# Fitting a helical minibinder to a rosid BTB domain-containing protein

The site on this BTB domain-containing protein from rosids mixes nonpolar helical surface with charged side chains and exposed backbone. A binder must cover the nonpolar part while accommodating the polar groups around it.

Target sequence: MHCTVGVVKTRFEGSRPGVVVPTSAMGLDFKELFESEVGCDIVFKVKSESFKAHKVVLAARSPVFRAQFFGPVGDPKQEEAVVEDIEPFIFKAMLLFIYSDKLPDIYEVMGSVPMCSYAVMMQHLVAAADLYNIDRLKLLCESKLCDEITIDNVATSLALAEQHHCPQLKAICLKFIANPSNLGGAYCFRI

Starting minibinder, 64 residues in three helices: SELERNIEEFRREKNRIMRSGKPISEDDLAKLLGILIKIFKDQGHTISDSLQKEVIDAFREALQ

This is the structural model for those sequences.
């Protein structure tokens, strides 16, 4: 049920008289493929968790995975890969994005009791997206971080922006740090 | 905590500079940067020399 039939098309597309065309289901179909594990040919070991995936889908969405599996020195017969220094829920969020082109809900990857805030999840996703060269995911996470800047997280976000070459996030963090009104009130929000 | 004290010091210094009505001095800029470096360190981060220059420029632009 990826759309509310009858209403969706009056705003964007296919709501013309005679024919209603729903929005694309391509992202949902690929997410369903990921969840079904049908045709998977690689298993990622991420700490105590495992994630099955499709090399060609990964290669289509990440130049790093493309090089790893199908590049001149890549291994197309690789059946397992160990992923280090990435939390399982972050790796899962990245995989869901690769397949569906959408950021998953925090609860979809962490369950009903989140281990960290959405902002912290976005910070980790910036690093993962940079590692695998998934530019659109990186920019989406930067955008979410800009929406939730606080005095408690701006130092980490600025450090990440410098480390991972995020000039747009960097500029906004610098403006936040220098703005008198933001720093005067931001600490109170934490309490 | 040390972080909370440094954040409060940063807020106080920005308020003092704003309320003075005078153009921000180089001593004021150095003090603000010094406190920010402590805040970064409290959270496990360092500020590169190039980033320090950008922070100073941001303060000059915003606190004029």
């Amino acid at each position: 049920m990826h759309c509310t039939v009858g209403v969706v098309k009056t705003r964007f597309e296919g709501s013309r008289p005679g024919v209603v065309v729903p929005t694309s289901a391509m992202g949902l179909d690929f997410k369903e493929l990921f969840e079904s594990e049908v045709g998977c040919d690689i298993v990622f070991k991420v700490k105590s968790e495992s994630f099955k995936a499709h090399k060609v889908v990964l290669a289509a969405r990440s130049p790093v995975f493309r090089a790893q599996f199908f590049g001149p020195v890549g291994d197309p017969k690789q059946e397992e890969a160990v992923v280090e220094d990435i939390e399982p829920f972050i790796f899962k969020a990245m995989l869901l994005f690769i397949y569906s082109d959408k950021l998953p809900d925090i609860y979809e990857v962490m369950g009903s009791v989140p281990m960290c805030s959405y902002a912290v999840m976005m910070q980790h996703l910036v690093a993962a997206a940079d590692l695998y060269n998934i530019d659109r995911l990186k920019l989406l996470c930067e955008s979410k971080l800009c929406d939730e800047i606080t005095i408690d997280n701006v130092a980490t976000s600025l450090a990440l922006a410098e480390q991972h070459h995020c000039p747009q996030l960097k500029a906004i963090c610098l403006k936040f740090i220098a703005n008198p009104s933001n720093l005067g009130g931001a600490y109170c929000f934490r309490i | 905590s040390e972080l909370e004290r440094n954040i409060e010091e940063f807020r106080r210094e920005k308020n003092r500079i704003m309320r003075s009505g005078k153009p921000i001095s180089e001593d004021d800029l150095a003090k603000l940067l010094g406190i920010l470096i402590k805040i970064f360190k409290d959270q496990g981060h360092t500020i590169s020399d190039s980033l320090q220059k950008e922070v100073i420029d941001a303060f000059r632009e915003a606190l004029q």

All structures and binding outcomes here are computed, and none has experimental support. Each step mutates the template, meaning the best design so far, and is judged against it. Residues numbered up to 64 belong to the binder, and higher numbers to the target.

## 1. F10M+F40K+Q43R

F10 in helix 1 rests on target L183. In helix 2, F40 covers A155 and L158, and Q43 hydrogen-bonds to the D152 backbone. Modeling suggests that these mutations cost the binder much of its affinity. No reliable pose emerges. Placing lysine's charge on a nonpolar patch is a plausible cause, though the three effects cannot be separated.

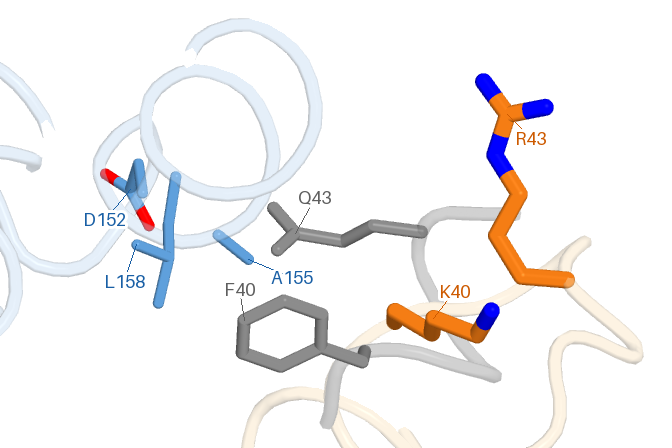
Q43R and F40K, overlaid on the template's pose near D152, A155 and L158, with old side chains gray, new ones orange and target residues blue. Only one of the repeated predictions is pictured each time, with dashes for its possible hydrogen bonds; a bond that most other predictions lack is treated as absent in the text.

## 2. M18A

M18 in helix 1 lies against target P180. The variant's affinity is estimated to be higher than the template's, and M18A is carried forward. Alanine still touches P180, so the contacts do not explain the gain. A methyl group may fit the proline ring without the cost of ordering a long, flexible chain.

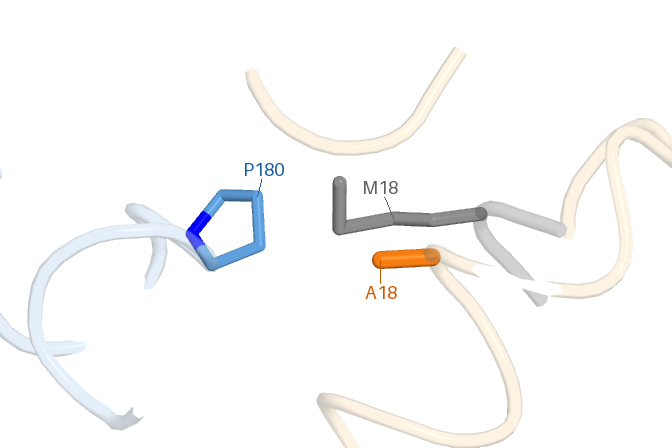
M18A beside target P180.

## 3. H45Y+S48E+F59V

In the loop after helix 2, H45 contacts target T156 and A159, and S48 grazes E162. F59 in helix 3 covers I177 and A178. The combination is a heavy predicted loss for binding. The model cannot place the variant with confidence. Crowding by tyrosine, repulsion between E48 and E162, or a gap left by valine could each contribute.

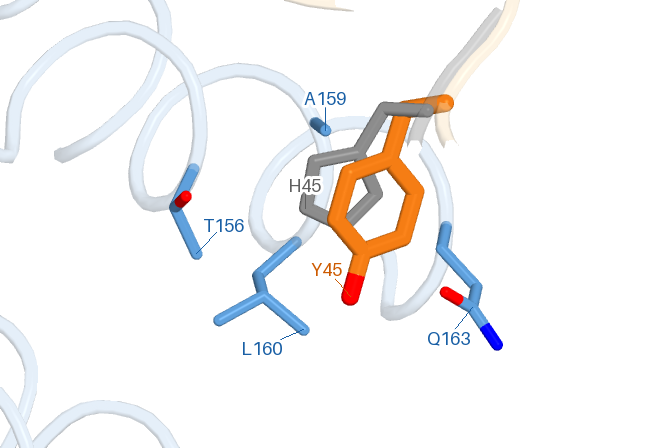
H45Y, overlaid on the template's pose near target T156, A159, L160 and Q163.

## 4. E54Q

E54 in helix 3 forms a salt bridge with target K170 but also lies near the like-charged E162. On the computed evidence, the variant may well bind far less tightly than the template. Q54 hydrogen-bonds to K170 without supplying a countercharge. The salt bridge appears to be worth more than relief from E162.

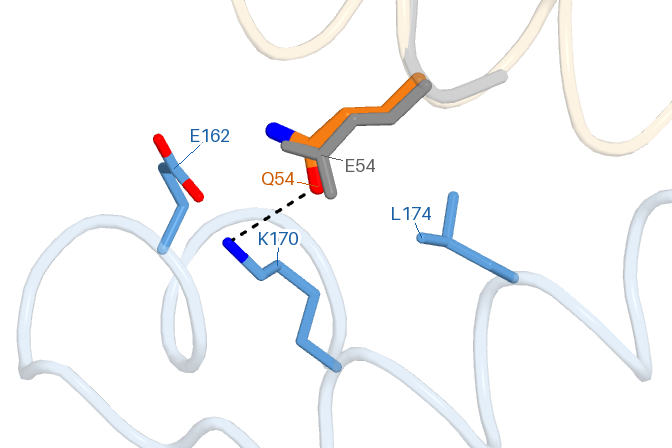
E54Q with target E162, K170 and L174.

## 5. H45L

The loop residue H45 sits against target T156 and A159. Modeling suggests that the binder loses affinity with leucine here. L45 touches only A159, and the binder's Q43 loses its hydrogen bond to the D152 backbone. Histidine's flat, polar ring probably suits the threonine better and may help position its neighbors.

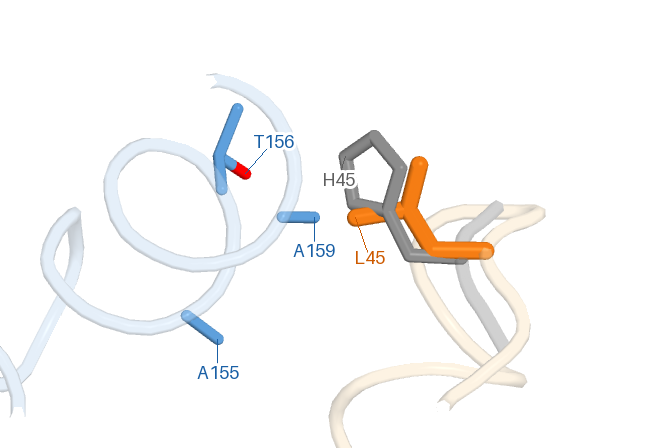
H45L near target A155, T156 and A159.

## 6. Q43W

Q43 in helix 2 hydrogen-bonds to target T156 and the D152 backbone. The variant's estimated affinity is below the template's. W43 leans on T156 but makes neither bond, while the binder's R11 gains a salt bridge with D152. These new contacts apparently cannot replace a slender donor that reaches the backbone.

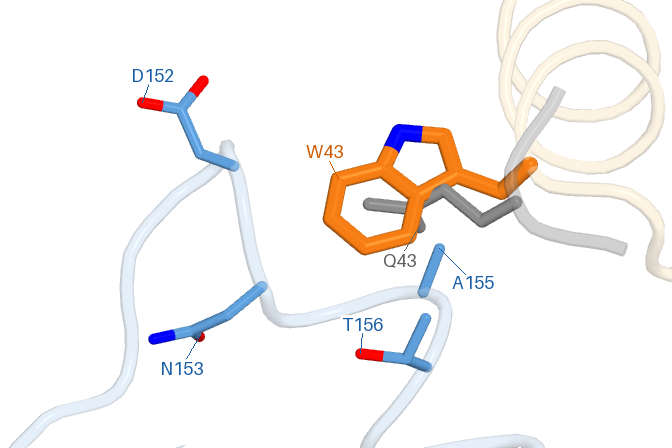
Q43W near target D152, N153, A155 and T156.

## 7. F10G+F40W+A58V

F10 now contacts target I151 and I177, F40 covers A155, L158 and A159, and A58 in helix 3 meets L174. This set counts as a major setback for predicted binding. No dependable pose is found. Glycine removes a ring and can destabilize a helix, while tryptophan and valine may overfill their sites, but no single cause is isolated.

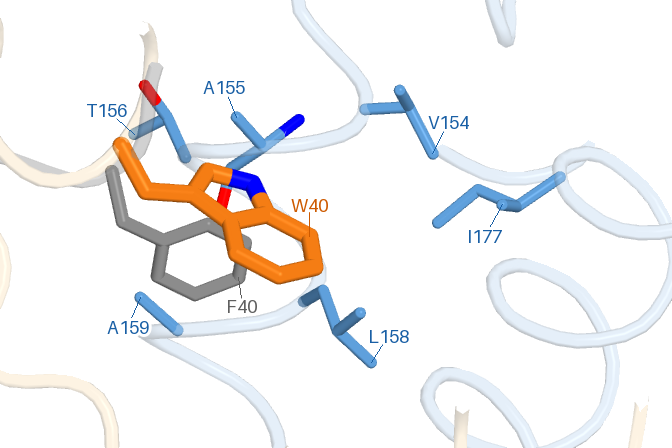
F40W among target A155, L158, A159 and I177.

## 8. N15Y+H45I+V55R

N15 in helix 1 brushes target P180, H45 contacts T156 and A159, and V55 in helix 3 rests on L174. The variant is expected to bind much less tightly than the template. Its placement on the target is uncertain. Arginine is a poor chemical match for L174, and isoleucine may share leucine's shortcomings at position 45, though both explanations remain tentative.

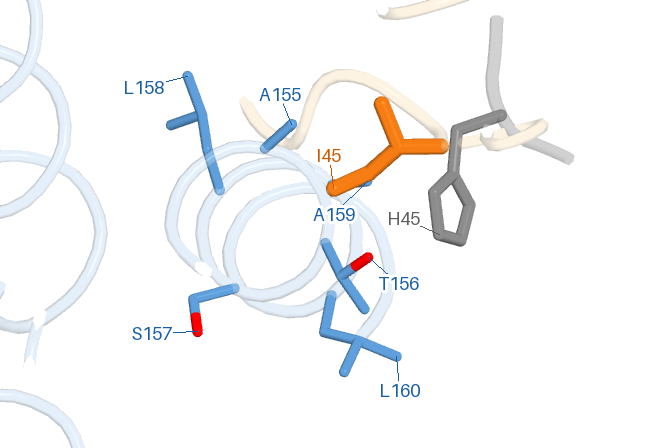
H45I, overlaid on the template's pose near target A155, T156 and A159.

## 9. R11N

R11 in helix 1 makes only glancing contact with target G184 and G185. Modeling suggests that the binder retains its affinity, and the template stands. N11 has no persistent target contact, which implies that the arginine contributes little.

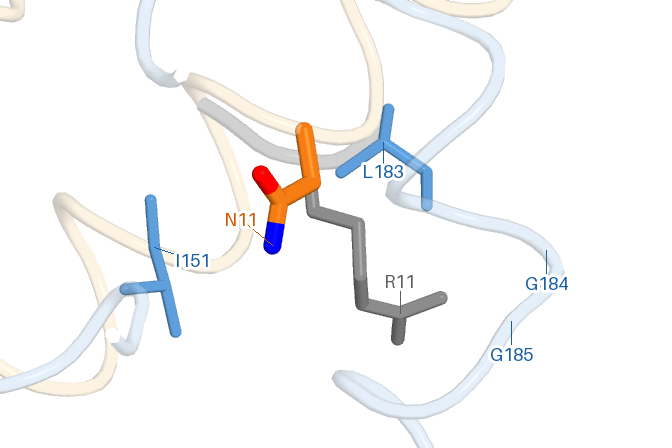
R11N near target I151, L183, G184 and G185.

## 10. E54R

This mutation reverses the charge of E54, which pairs with target K170 close to E162. Affinity is estimated to fall far below the template's. No credible pose results. Although arginine could in principle pair with E162, it would also repel K170. Together with E54Q, this points to a need for negative charge here.

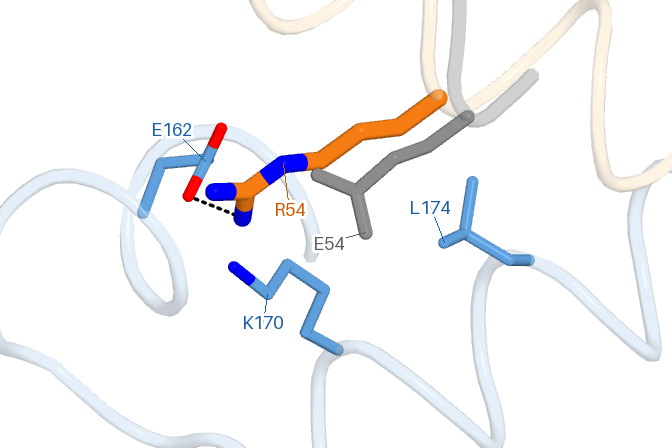
E54R with target E162, K170 and L174.

## 11. R11E

Glutamate replaces R11, which lightly touches target G184 and G185. The mutation is a predicted win for binding and joins M18A in the template. E11 hydrogen-bonds to target S181. Since asparagine makes no difference, the gain probably comes from glutamate's reach and acceptor group, or its negative charge, more than from removing arginine.

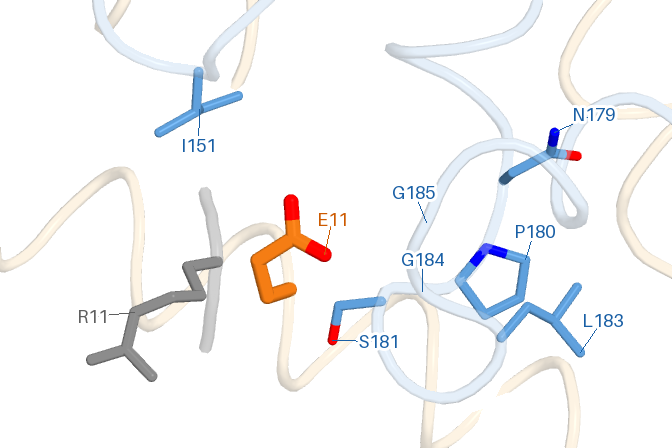
R11E near target P180, S181, G184 and G185.

## 12. F59W

F59 in helix 3 covers target I177 and A178. Judging by the model, the variant may well bind far less tightly than the template. W59 keeps both contacts and adds a hydrogen bond to the I177 backbone. In helix 1, however, I7 picks up D152, F10 loses I177, and K14 stops packing against A178 and N179. The larger ring seems to displace its neighbors at a cost exceeding the new bond.

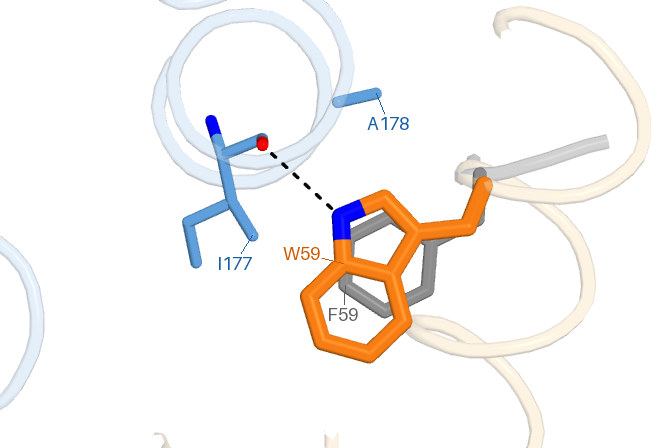
F59W against target I177 and A178.

## 13. K14Y+L51F+A62S

K14 in helix 1 hydrogen-bonds to the target backbone at I177 and N179 and lies along A178 and N179. In helix 3, L51 touches L158, and A62 touches A178 and N179. Modeling suggests a large loss of affinity.

The pose shifts. Y14 bonds to the F176 and N179 backbone and contacts I151, I177 and P180. F51 extends to E162 and K170, and S62 bonds to the A178 backbone. Elsewhere, E11 gives up S181 for I151, I7 moves from I151 to D152, and L36 from I177 to A155. The added bulk may force a poorer fit, but no mutation can be blamed alone.

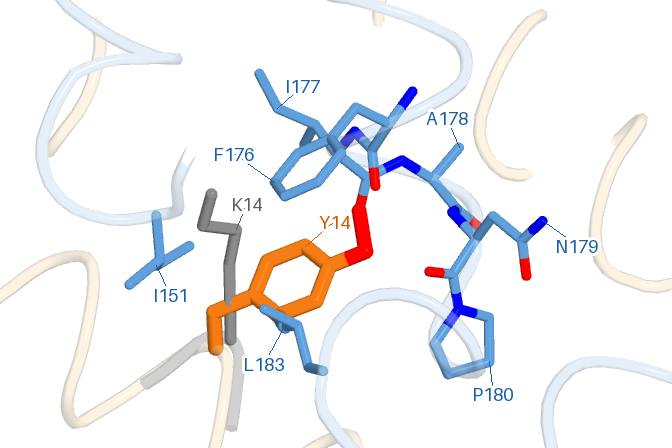
K14Y near target F176, I177, N179 and P180, with the old binder overlaid on the new pose.

## 14. I7V

I7 in helix 1 rests on target I151. The variant's affinity is estimated to be close to that of the template, which is retained. V7 preserves the contact, so isoleucine's extra carbon appears dispensable.

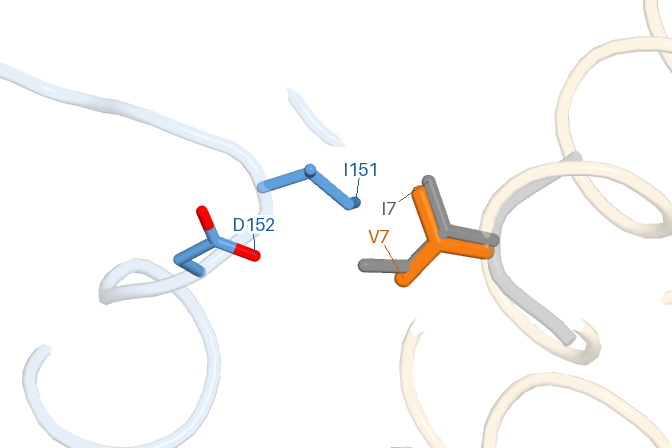
I7V near target I151 and D152.

## 15. L51R

L51 in helix 3 lies against target L158. Arginine here rates as a severe loss for predicted binding. The model finds no convincing pose. The likely cause is replacing a leucine-to-leucine contact with a charged group that is costly to bury, especially near target K170.

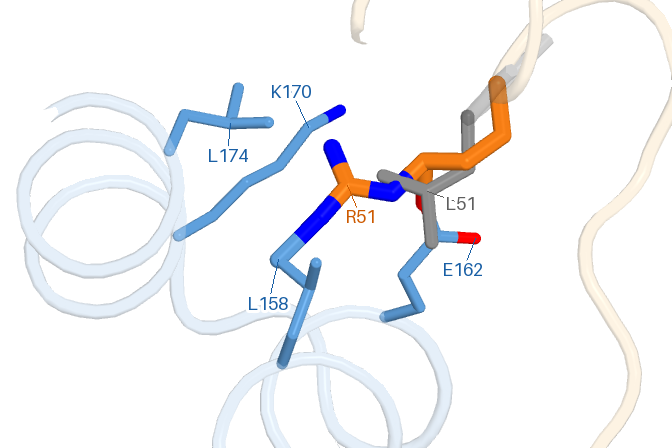
L51R among target L158, E162, K170 and L174.

## 16. D28E+Q43K+I47M

D28 in helix 2 and I47 in the following loop have no lasting target contacts, while Q43 hydrogen-bonds to the D152 backbone. The variant is expected to bind more tightly than the template, and all three mutations are carried forward. K43 keeps the backbone bond, and E28 and M47 still lack steady contacts. Lysine's charge may complement the acidic D152, but the contacts do not explain the gain or assign it to one mutation.

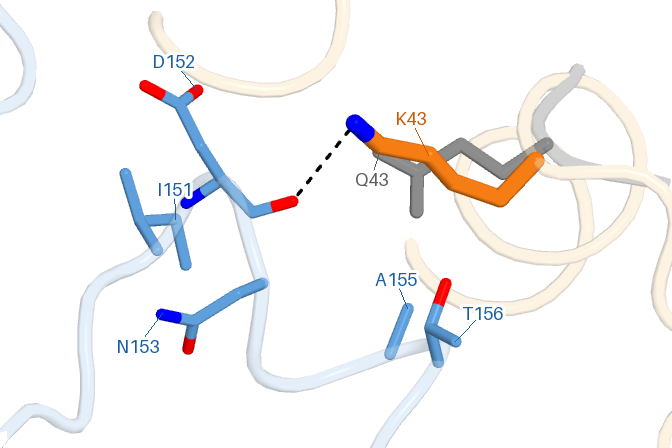
Q43K near target D152, N153, A155 and T156.

## 17. D42N

D42 in helix 2 makes no consistent contact with the target. Modeling suggests that affinity is essentially unchanged, and the template is kept. N42 also stays clear of the target, which probably explains why its charge matters little. The binder's V55 loses contact with L174, without an evident penalty.

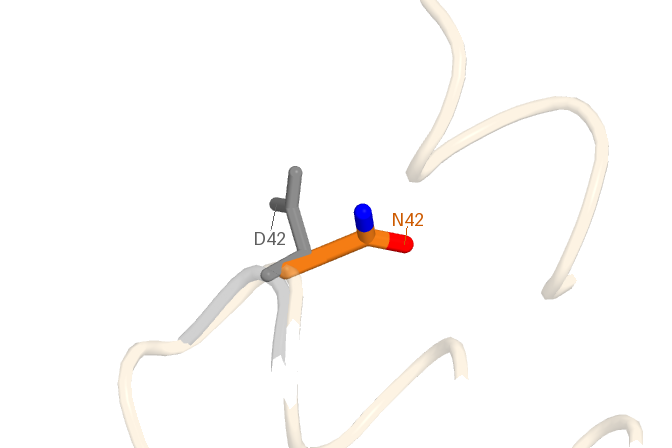
D42N, with no target residue close enough to be drawn.

## The resulting design and what the target favors

The best design is R11E+M18A+D28E+Q43K+I47M. It is predicted to bind far better than the starting design, through a confidently modeled interface.

Final sequence: SELERNIEEFEREKNRIARSGKPISEDELAKLLGILIKIFKDKGHTMSDSLQKEVIDAFREALQ

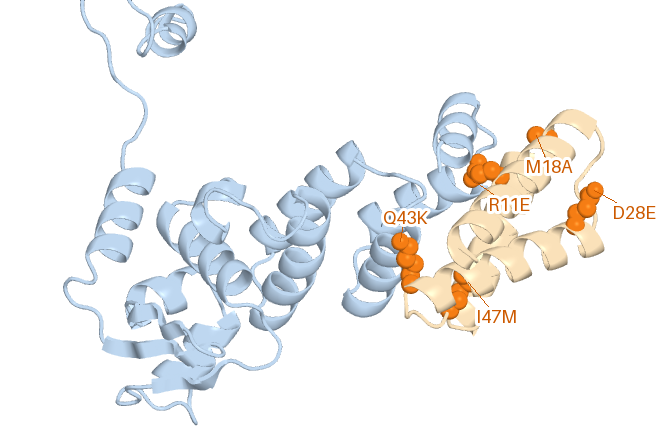
The final complex, with the target pale blue, the binder pale orange and side chains that differ from the start as orange spheres.

The predictions favor a close-fitting nonpolar face. Binder F40 and L51 cover target L158, with F40 also reaching A155 and A159. F10, L36 and F59 gather on I177, V55 meets L174, A62 meets A178, and L63 meets P180. Several of these are never varied alone, so their individual importance is inferred. Alanine is preferred to methionine at position 18, and either isoleucine or valine serves at position 7.

Around this face, the predictions favor an acid at position 54 for target K170, histidine at 45 for T156, and a slender donor, lysine or glutamine, at 43 for the D152 backbone. K14 bonds to the backbone at I177 and N179. Glutamate is favored at position 11, although its S181 bond is not evident in the final model.

The predictions argue against neutralizing or reversing E54, putting arginine at 51 or leucine at 45, and fitting tryptophan at 43 or 59, where new contacts come at the expense of existing ones.